# Fitting a nanobody to a TonB C-terminal domain-containing protein

The binding site on this TonB C-terminal domain-containing protein poses a problem of mixed chemistry. Its strands carry isoleucine, leucine and tryptophan beside lysine, arginine and glutamate. A binder must cover greasy surface without stripping water from charges or backbone groups that it cannot partner.

Target sequence: MPVKYLGWLVEIIYLDQSGKITKRRIQVKSIRSGLINADDLLSGQPRTFKESGLLAWLPIKTVGEGA

Starting nanobody (VHH) sequence: QVQLVESGGGLVQAGGSLTLSCVASGRTSSIDFNGWFRQAPGKEREFVAAIVPSWGSTNYADSVKGRFTISRDDAKNTVYLQMNSLKPEETAVYYCAAGLDLSSSGYWRGIIYWGQGTQVTVSS

The two are predicted to dock like this:
Amino acid sequence: MPVKYLGWLVEIIYLDQSGKITKRRIQVKSIRSGLINADDLLSGQPRTFKESGLLAWLPIKTVGEGA
Amino acid sequence: QVQLVESGGGLVQAGGSLTLSCVASGRTSSIDFNGWFRQAPGKEREFVAAIVPSWGSTNYADSVKGRFTISRDDAKNTVYLQMNSLKPEETAVYYCAAGLDLSSSGYWRGIIYWGQGTQVTVSS
Repeated sequence: MPVKYLGWLVEIIYLDQSGKITKRRIQVKSIRSGLINADDLLSGQPRTFKESGLLAWLPIKTVGEGA
Repeated sequence: QVQLVESGGGLVQAGGSLTLSCVASGRTSSIDFNGWFRQAPGKEREFVAAIVPSWGSTNYADSVKGRFTISRDDAKNTVYLQMNSLKPEETAVYYCAAGLDLSSSGYWRGIIYWGQGTQVTVSS
């Protein structure tokens, strides 16, 4: 995922290490060292995603920094 | 339910090309994601390519970028994987996958369908 999406609301399709595929909306907090730290908007909880499990992404909007 | 049937696998020399097809039948209007994965003997299954038609987007594993192309023909309910400049290490069983949206809110969880796989063998 491009670093320009820091602070964005992004919809992702993600493959976890257990082999499950999910579609979820996240607010991107950091992108570093092959890891994406984000808030999962459905649960409201922070989560870490591996870039290697990120199958697709769709940026929706920036939050607080797009102006 | 969705059924997926892969075809187009076979033996090809290194540097050659091959096109895989995946025909979907059943509840195909609910498909929100299509993907190709592969598994070599003794290795874990790995992601190859994805297409999300409603997003107008495709994504590829770094190892195949610029050589492989995923595409979809909606009229035929068929997903393709064009593989060019094939390498011996790409010998694997290739699996088609389809993800279905079960949530009215746009969240998609827990339903993924897999084909039976098609063998691709790349000789040196």

All structures and outcomes here are computed predictions, assessed at the interface, and none is measured. Numbering runs sequentially along each chain and follows no antibody scheme.

At the start, binder F33 in CDR1 rests on target I13, I21 and L55. CDR2 covers target I13 and the region around target W57, CDR3 meets target I21 and K23, and binder framework residues F37 and F47 touch target L15 and L55, respectively. Each mutant is built on and compared with the best design so far, called the reference. All substitutions are in the binder.

## W55Y

Q: Does W55Y strengthen the binder's predicted hold on the target?

A: No, predicted binding stays roughly where it was, and the reference stands. Binder W55 lies against target E11, I12, I13, K23, A56, W57 and L58. Tyrosine gives up target I12 and K23 but hydrogen bonds to E11, which may offset its smaller ring.

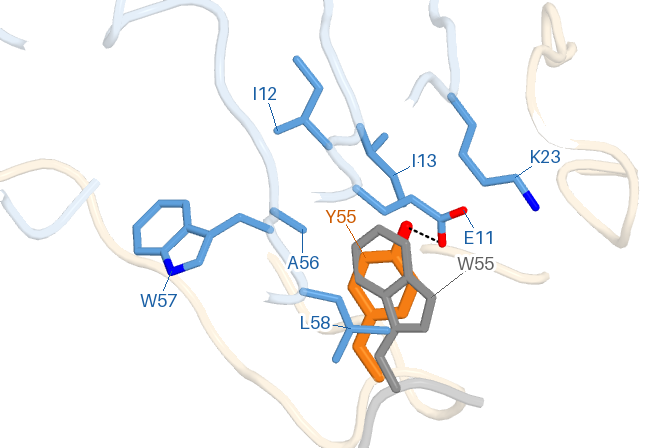
W55Y near target E11, I13 and W57, with the old side chain gray, the new one orange and target residues blue. Throughout, dashed lines are the polar contacts of just the one model drawn; the discussion ignores those that don't recur across predictions.

## W55K + I112A

Q: Should W55K + I112A be considered a gain-of-binding mutant?

A: No, it is predicted to lose binding heavily and is dropped. The mutant cannot be placed reliably. Both the broad ring of binder W55 and the reach of binder I112 toward target I21 are removed, so either loss could be responsible.

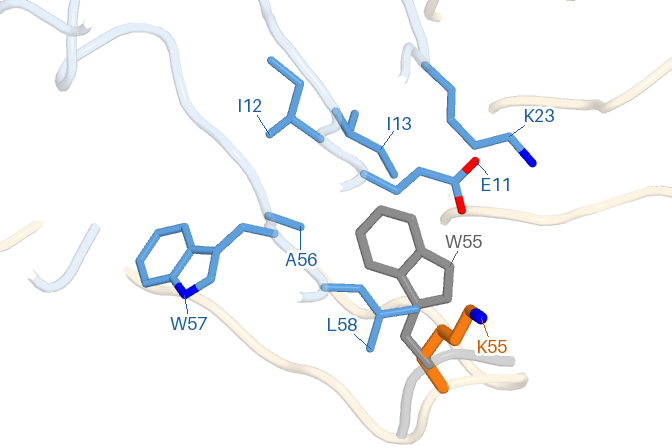
W55K, laid onto the reference pose, near target E11, I13 and K23.

## V52D

Q: Does binding get worse or better with V52D?

A: Far worse, by prediction, so valine stays. Binder V52 touches target I13, whereas the mutant has no dependable placement. A carboxylate beside isoleucine probably pays for shedding water and gains no partner.

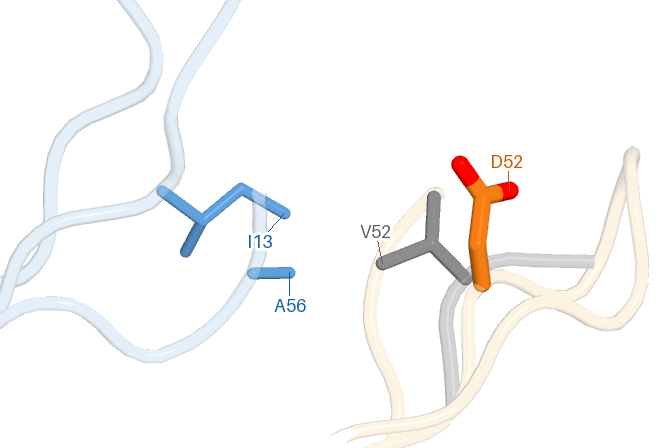
V52D, laid onto the reference pose, near target I13 and A56.

## N59D

Q: Would N59D hurt how this binder sticks to the target?

A: Yes, it is predicted to hurt and is not kept. Binder N59 hydrogen bonds to the backbone of target L54 and L55 and touches target L55 and W57. The new contacts are uncertain, but aspartate has asparagine's shape, suggesting that the lost amide donor or added charge matters.

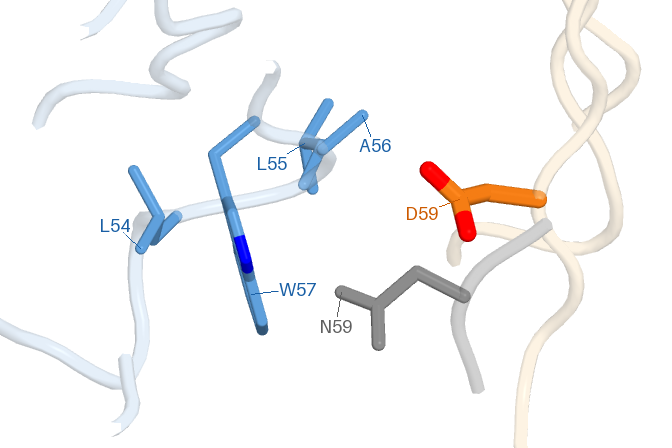
N59D beside target L54, L55 and W57.

## G110D

Q: Does G110D make the binder bind better?

A: No, modelled binding stays about the same, and glycine remains. Binder G110 grazes target I21, and aspartate only brushes I21 and T22. Binder D101 gains a salt bridge with target K23, without evident net benefit.

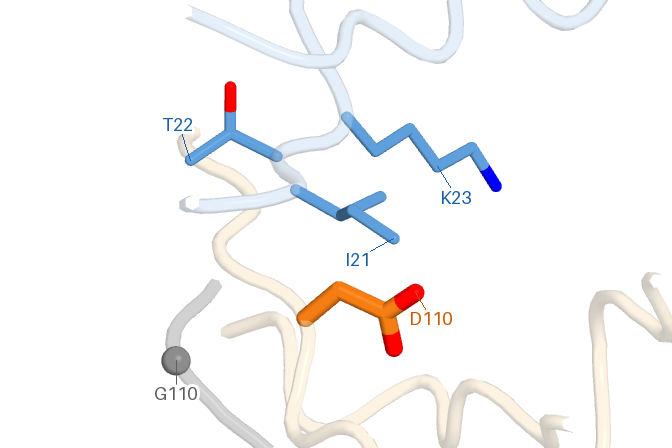
G110D near target I21, T22 and K23, with the old binder laid onto the new pose.

## Y107W

Q: Would Y107W strengthen the binder's grip?

A: No, the computed grip is roughly unchanged, so tyrosine stays. A glancing contact with target R24 gives way to one with target L42. The larger ring apparently finds little extra surface to cover.

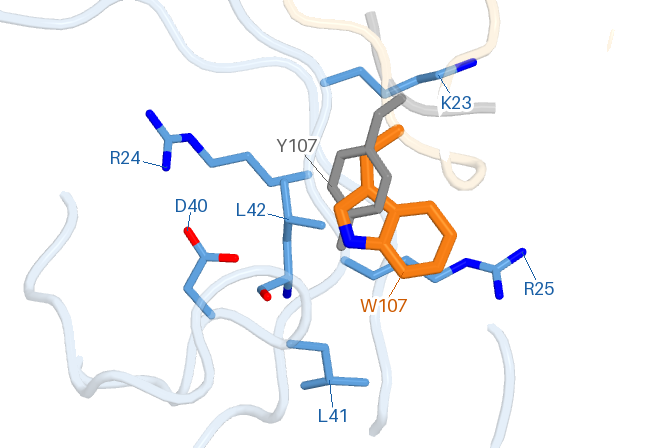
Y107W near target R24, R25 and L42.

## W55L

Q: Does W55L strengthen the binder's hold?

A: No, predicted binding gets much weaker, and tryptophan stays. No trustworthy arrangement emerges. Leucine is greasy but probably too small to span target E11 through to L58 as the ring does, so hydrophobicity alone seems insufficient.

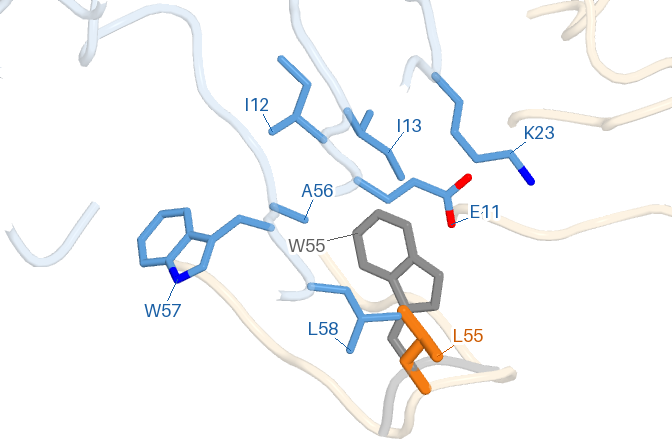
W55L, laid onto the reference pose, near target E11, I13 and L58.

## F33V + G110F

Q: Should F33V + G110F count as a gain-of-binding mutant?

A: No, it is expected to lose binding and is set aside. Binder V33 keeps target I13 but loses I21 and L55, while binder F110 now reaches target I13, T22 and K23. The binder shifts, its V52 leaving target I13 and its D101 pairing with target K23. Shrinking one side chain while enlarging another may upset the fit, though their effects are not separated.

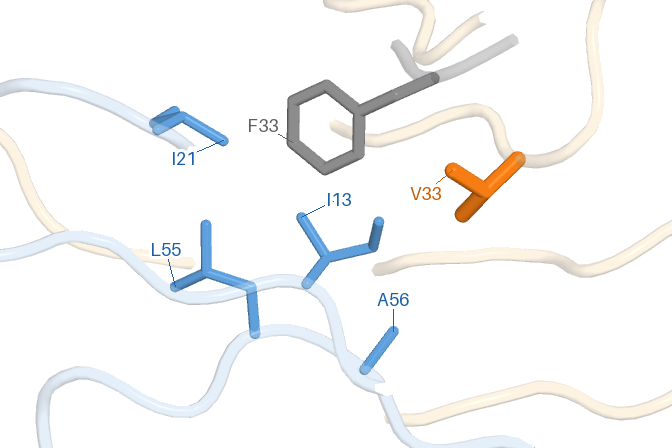
F33V near target I13, I21 and L55.

## W55R

Q: Is binding worse or better with W55R?

A: Worse, the prediction says, so the reference holds. The mutant's placement is uncertain. Arginine's flat end may imitate part of a ring, but it offers less nonpolar surface and could bring positive charge near target K23.

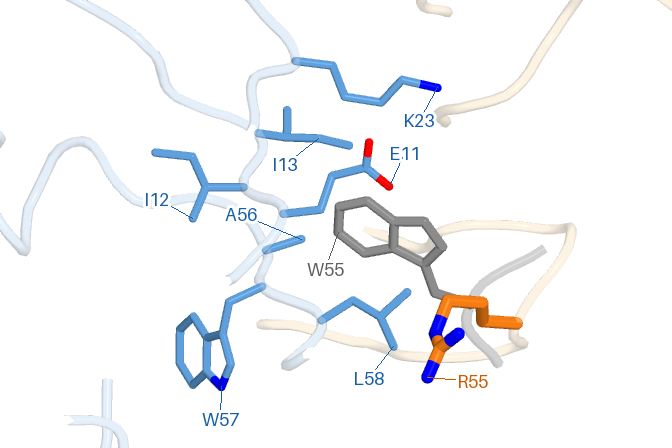
W55R, laid onto the reference pose, near target E11, K23 and W57.

## G106V + R109Y

Q: Would G106V + R109Y hurt how the binder sticks?

A: No real effect is predicted, and neither substitution is kept. Binder V106 loses glycine's faint touch on target K23, while binder Y109 finds target I13 where arginine has no steady partner. Binder D101 pairs with target K23 and binder Y107 meets target R25, but binder V52 leaves target I13. Gains and losses may cancel.

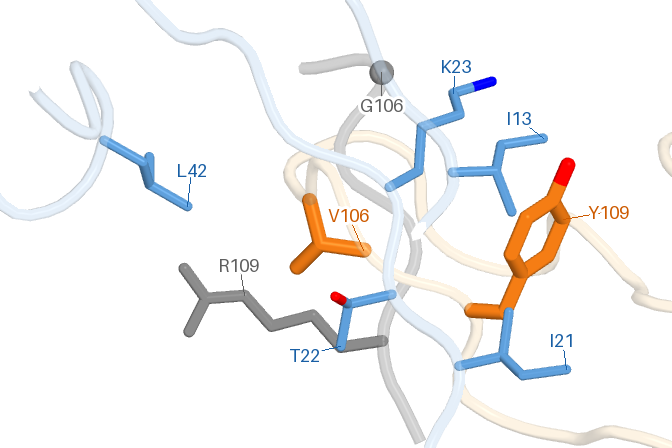
G106V + R109Y near target I13, I21 and K23.

## N59L

Q: Does N59L make the binder bind better?

A: No, it is modelled to bind worse and is discarded. Its contacts cannot be assigned with confidence. Leucine's side chain cannot replace the hydrogen bonds to the backbone of target L54 and L55, which suggests that avoiding charge is not enough here.

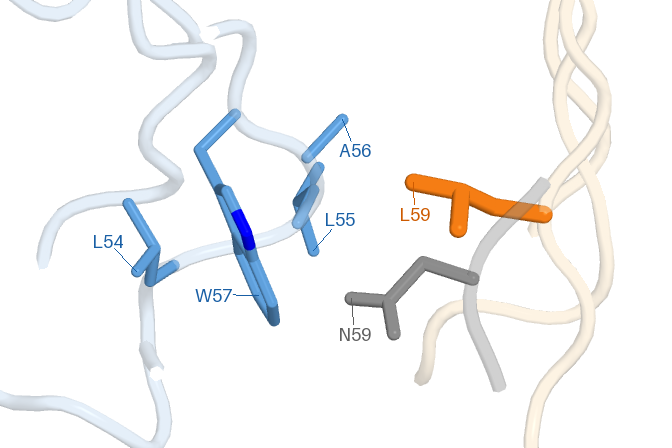
N59L beside target L54, L55 and W57.

## N59I + W108E

Q: Would N59I + W108E strengthen the grip?

A: No, the predicted grip weakens, and the reference stays. The bound geometry is unclear. Binder N59 again loses its amide, and binder W108, which is backbone-bonded to target K23, loses the ring that lies against that lysine. Either change could contribute.

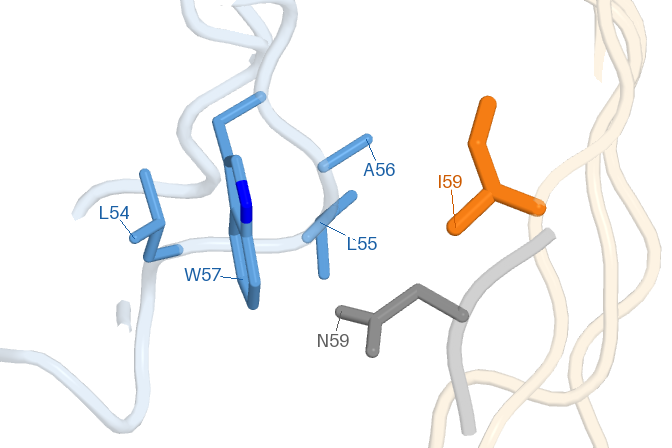
N59I beside target L54, L55 and W57.

## G106P

Q: Does G106P strengthen the binder's hold?

A: Yes, it strengthens predicted binding and becomes the reference. Glycine merely skims target K23, whereas proline rests on target R25 and makes a backbone-to-backbone hydrogen bond with target R24. Binder W114 also gains contact with target L15. Proline's restricted backbone may hold CDR3 in a shape that suits this strand.

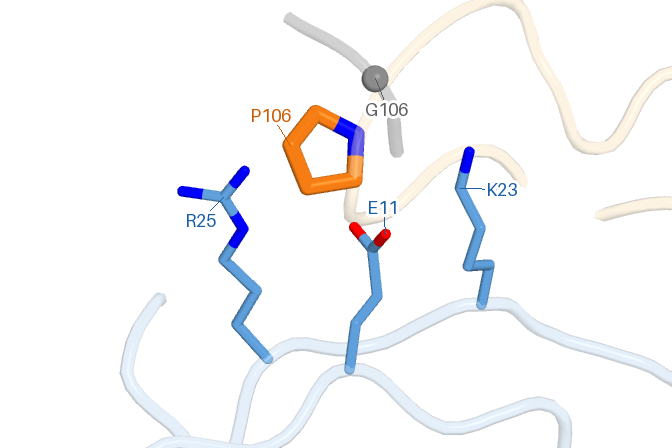
G106P near target E11, K23 and R25.

## F33H + W55Y

Q: Should F33H + W55Y be considered a gain-of-binding mutant?

A: No, a large loss is predicted, and both are dropped. The mutant finds no reliable seat. Histidine puts a more polar ring where binder F33 meets target I13, I21 and L55. That makes it a suspect, but the neutral result for W55Y alone comes from an earlier reference, so blame remains unsettled.

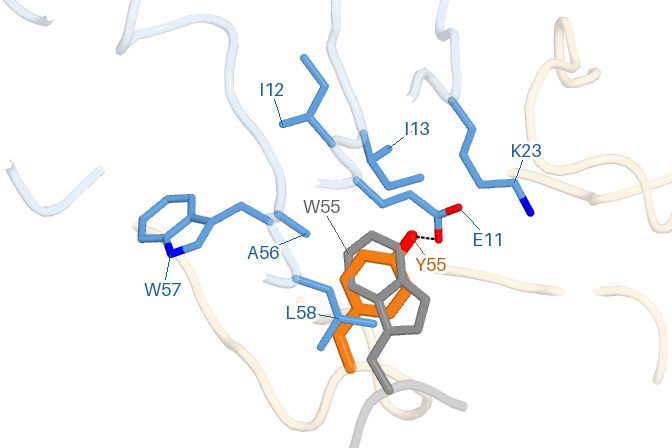
W55Y near target E11, I13 and W57.

## R109E

Q: Does binding get worse or better with R109E?

A: Worse, as computed, so arginine stays. In this reference, binder R109 lies against the like-charged target K20. Glutamate forms a salt bridge with that lysine and touches target T22, yet binder L102 loses target I21 and binder W114 loses target L15. The lost nonpolar contacts may outweigh the improved charge pairing.

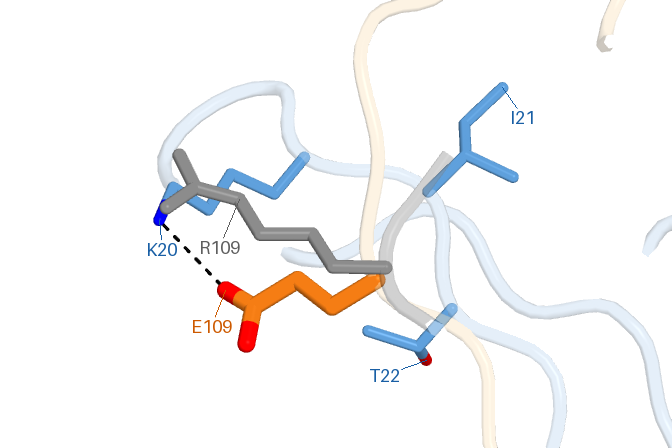
R109E near target K20, I21 and T22.

## Y107W on the G106P background

Q: Would Y107W hurt how the binder sticks now?

A: Yes, it is predicted to hurt badly and is rejected. Either ring touches target L42, but with tryptophan, binder F33 loses target I21 and binder W114 loses target L15. The same substitution is neutral beside glycine, so the proline-bearing loop may be less able to absorb bulk.

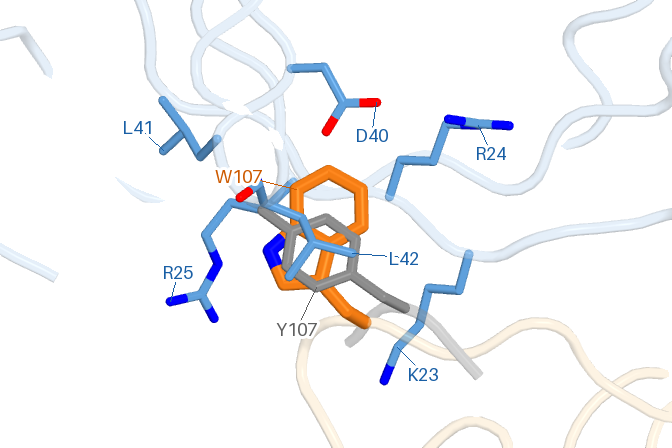
Y107W near target R24, D40 and L42.

## S57R

Q: Does S57R make the binder bind better?

A: Yes, predicted binding goes up, and S57R joins G106P in the reference. Serine has no lasting target contact. Arginine hydrogen bonds to the backbone of target W57 and lies along target L58 and P59, while binder N59 regains contact with target L55. Its length probably reaches surface that serine cannot.

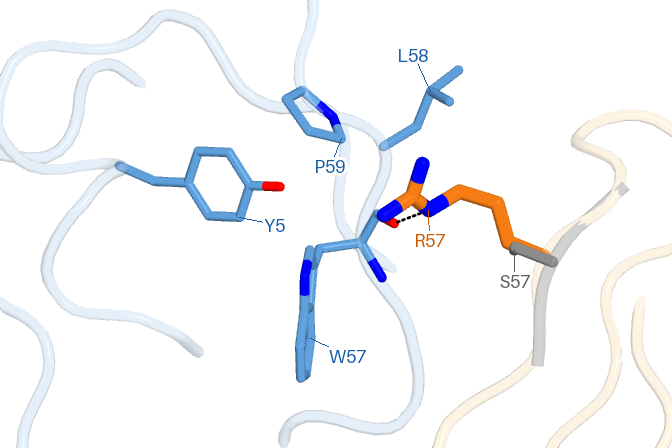
S57R near target W57, L58 and P59.

## F33I + W108Y

Q: Would F33I + W108Y strengthen the grip?

A: Yes, modelled binding strengthens, and both enter the reference. Binder I33 keeps target I13 and L55 but releases I21. Binder W108 by now only skims target I21, T22 and K23, and tyrosine restores the backbone-to-backbone bond with K23.

Binder S105 also gains a backbone hydrogen bond with target K23, and binder R109 gains a salt bridge with target D16 and a hydrogen bond to target S18. Binder W55 and L102 lose contacts with target K23 and T22, respectively. The smaller side chains may let CDR3 settle, though neither earns the credit alone.

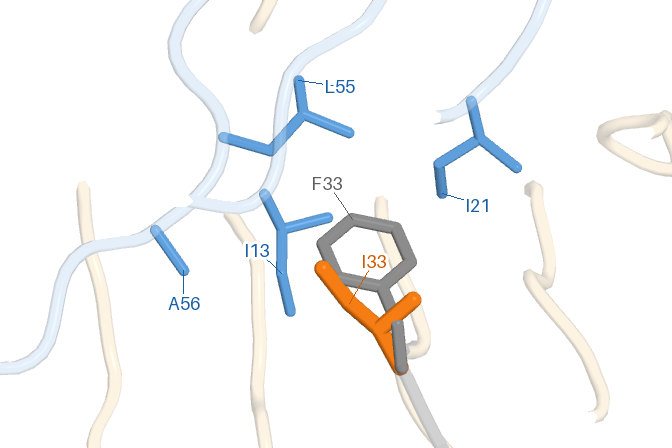
F33I near target I13, I21 and L55.

## W55F + I112T

Q: Does W55F + I112T strengthen the binder's hold?

A: No, predicted binding gets far weaker, and the reference stands. Binder F55 holds none of tryptophan's contacts steadily. Binder T112 keeps target I21 and bonds to its backbone but loses target L15. Binder W114 gains a bond to the backbone of target G19, while binder V52, S105 and R109 lose their links to target I13, K23 and S18, respectively. The new hydrogen bonds apparently cannot repay these losses, which may stem from either substitution.

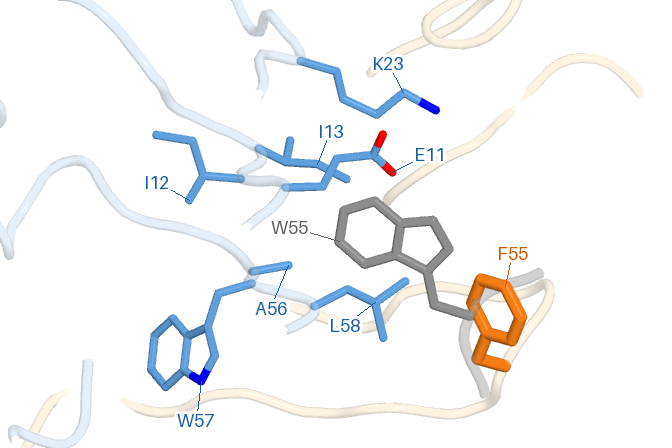
W55F near target E11, I13 and W57.

## F33I + S57R + G106P + W108Y

The best design carries these four substitutions. It is predicted to bind far better than the start, with a confidently modelled interface.

Final sequence: QVQLVESGGGLVQAGGSLTLSCVASGRTSSIDINGWFRQAPGKEREFVAAIVPSWGRTNYADSVKGRFTISRDDAKNTVYLQMNSLKPEETAVYYCAAGLDLSSSPYYRGIIYWGQGTQVTVSS

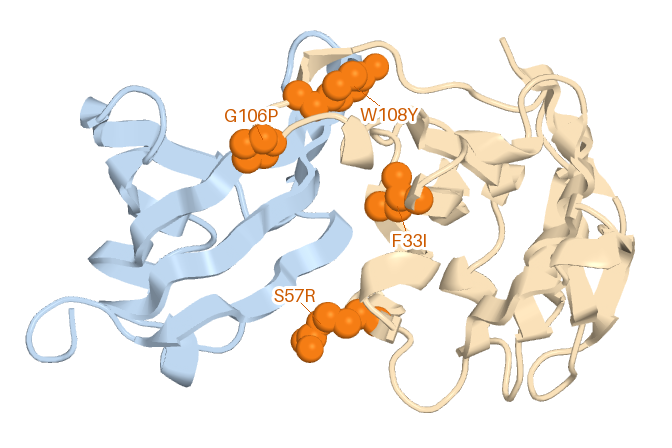
The final complex, with the target pale blue, the binder pale orange and the side chains of F33I + S57R + G106P + W108Y as orange spheres.

## What this target wants from a binder

The predictions favor nonpolar cover over target I13, L15, I21 and L55, supplied by binder I33, F37, F47, V52, L102, I112 and W114. At binder position 55 they favor a broad aromatic ring with a hydrogen-bond donor. Tryptophan serves, and tyrosine matches it in the starting design.

Around that core, they favor hydrogen bonds to the target's backbone, from an amide at binder position 59 and a long arginine at 57. CDR3 fares best running along target I21 to R24, with proline at binder position 106, tyrosine at 107, arginine at 109, and Y108 together with I33.

They disfavor aspartate at binder position 52, leucine or arginine at 55, loss of the amide at 59, and tryptophan at 107 beside P106. They also caution against a new salt bridge or hydrogen bond that comes with lost cover over target L15 and its nonpolar neighbours.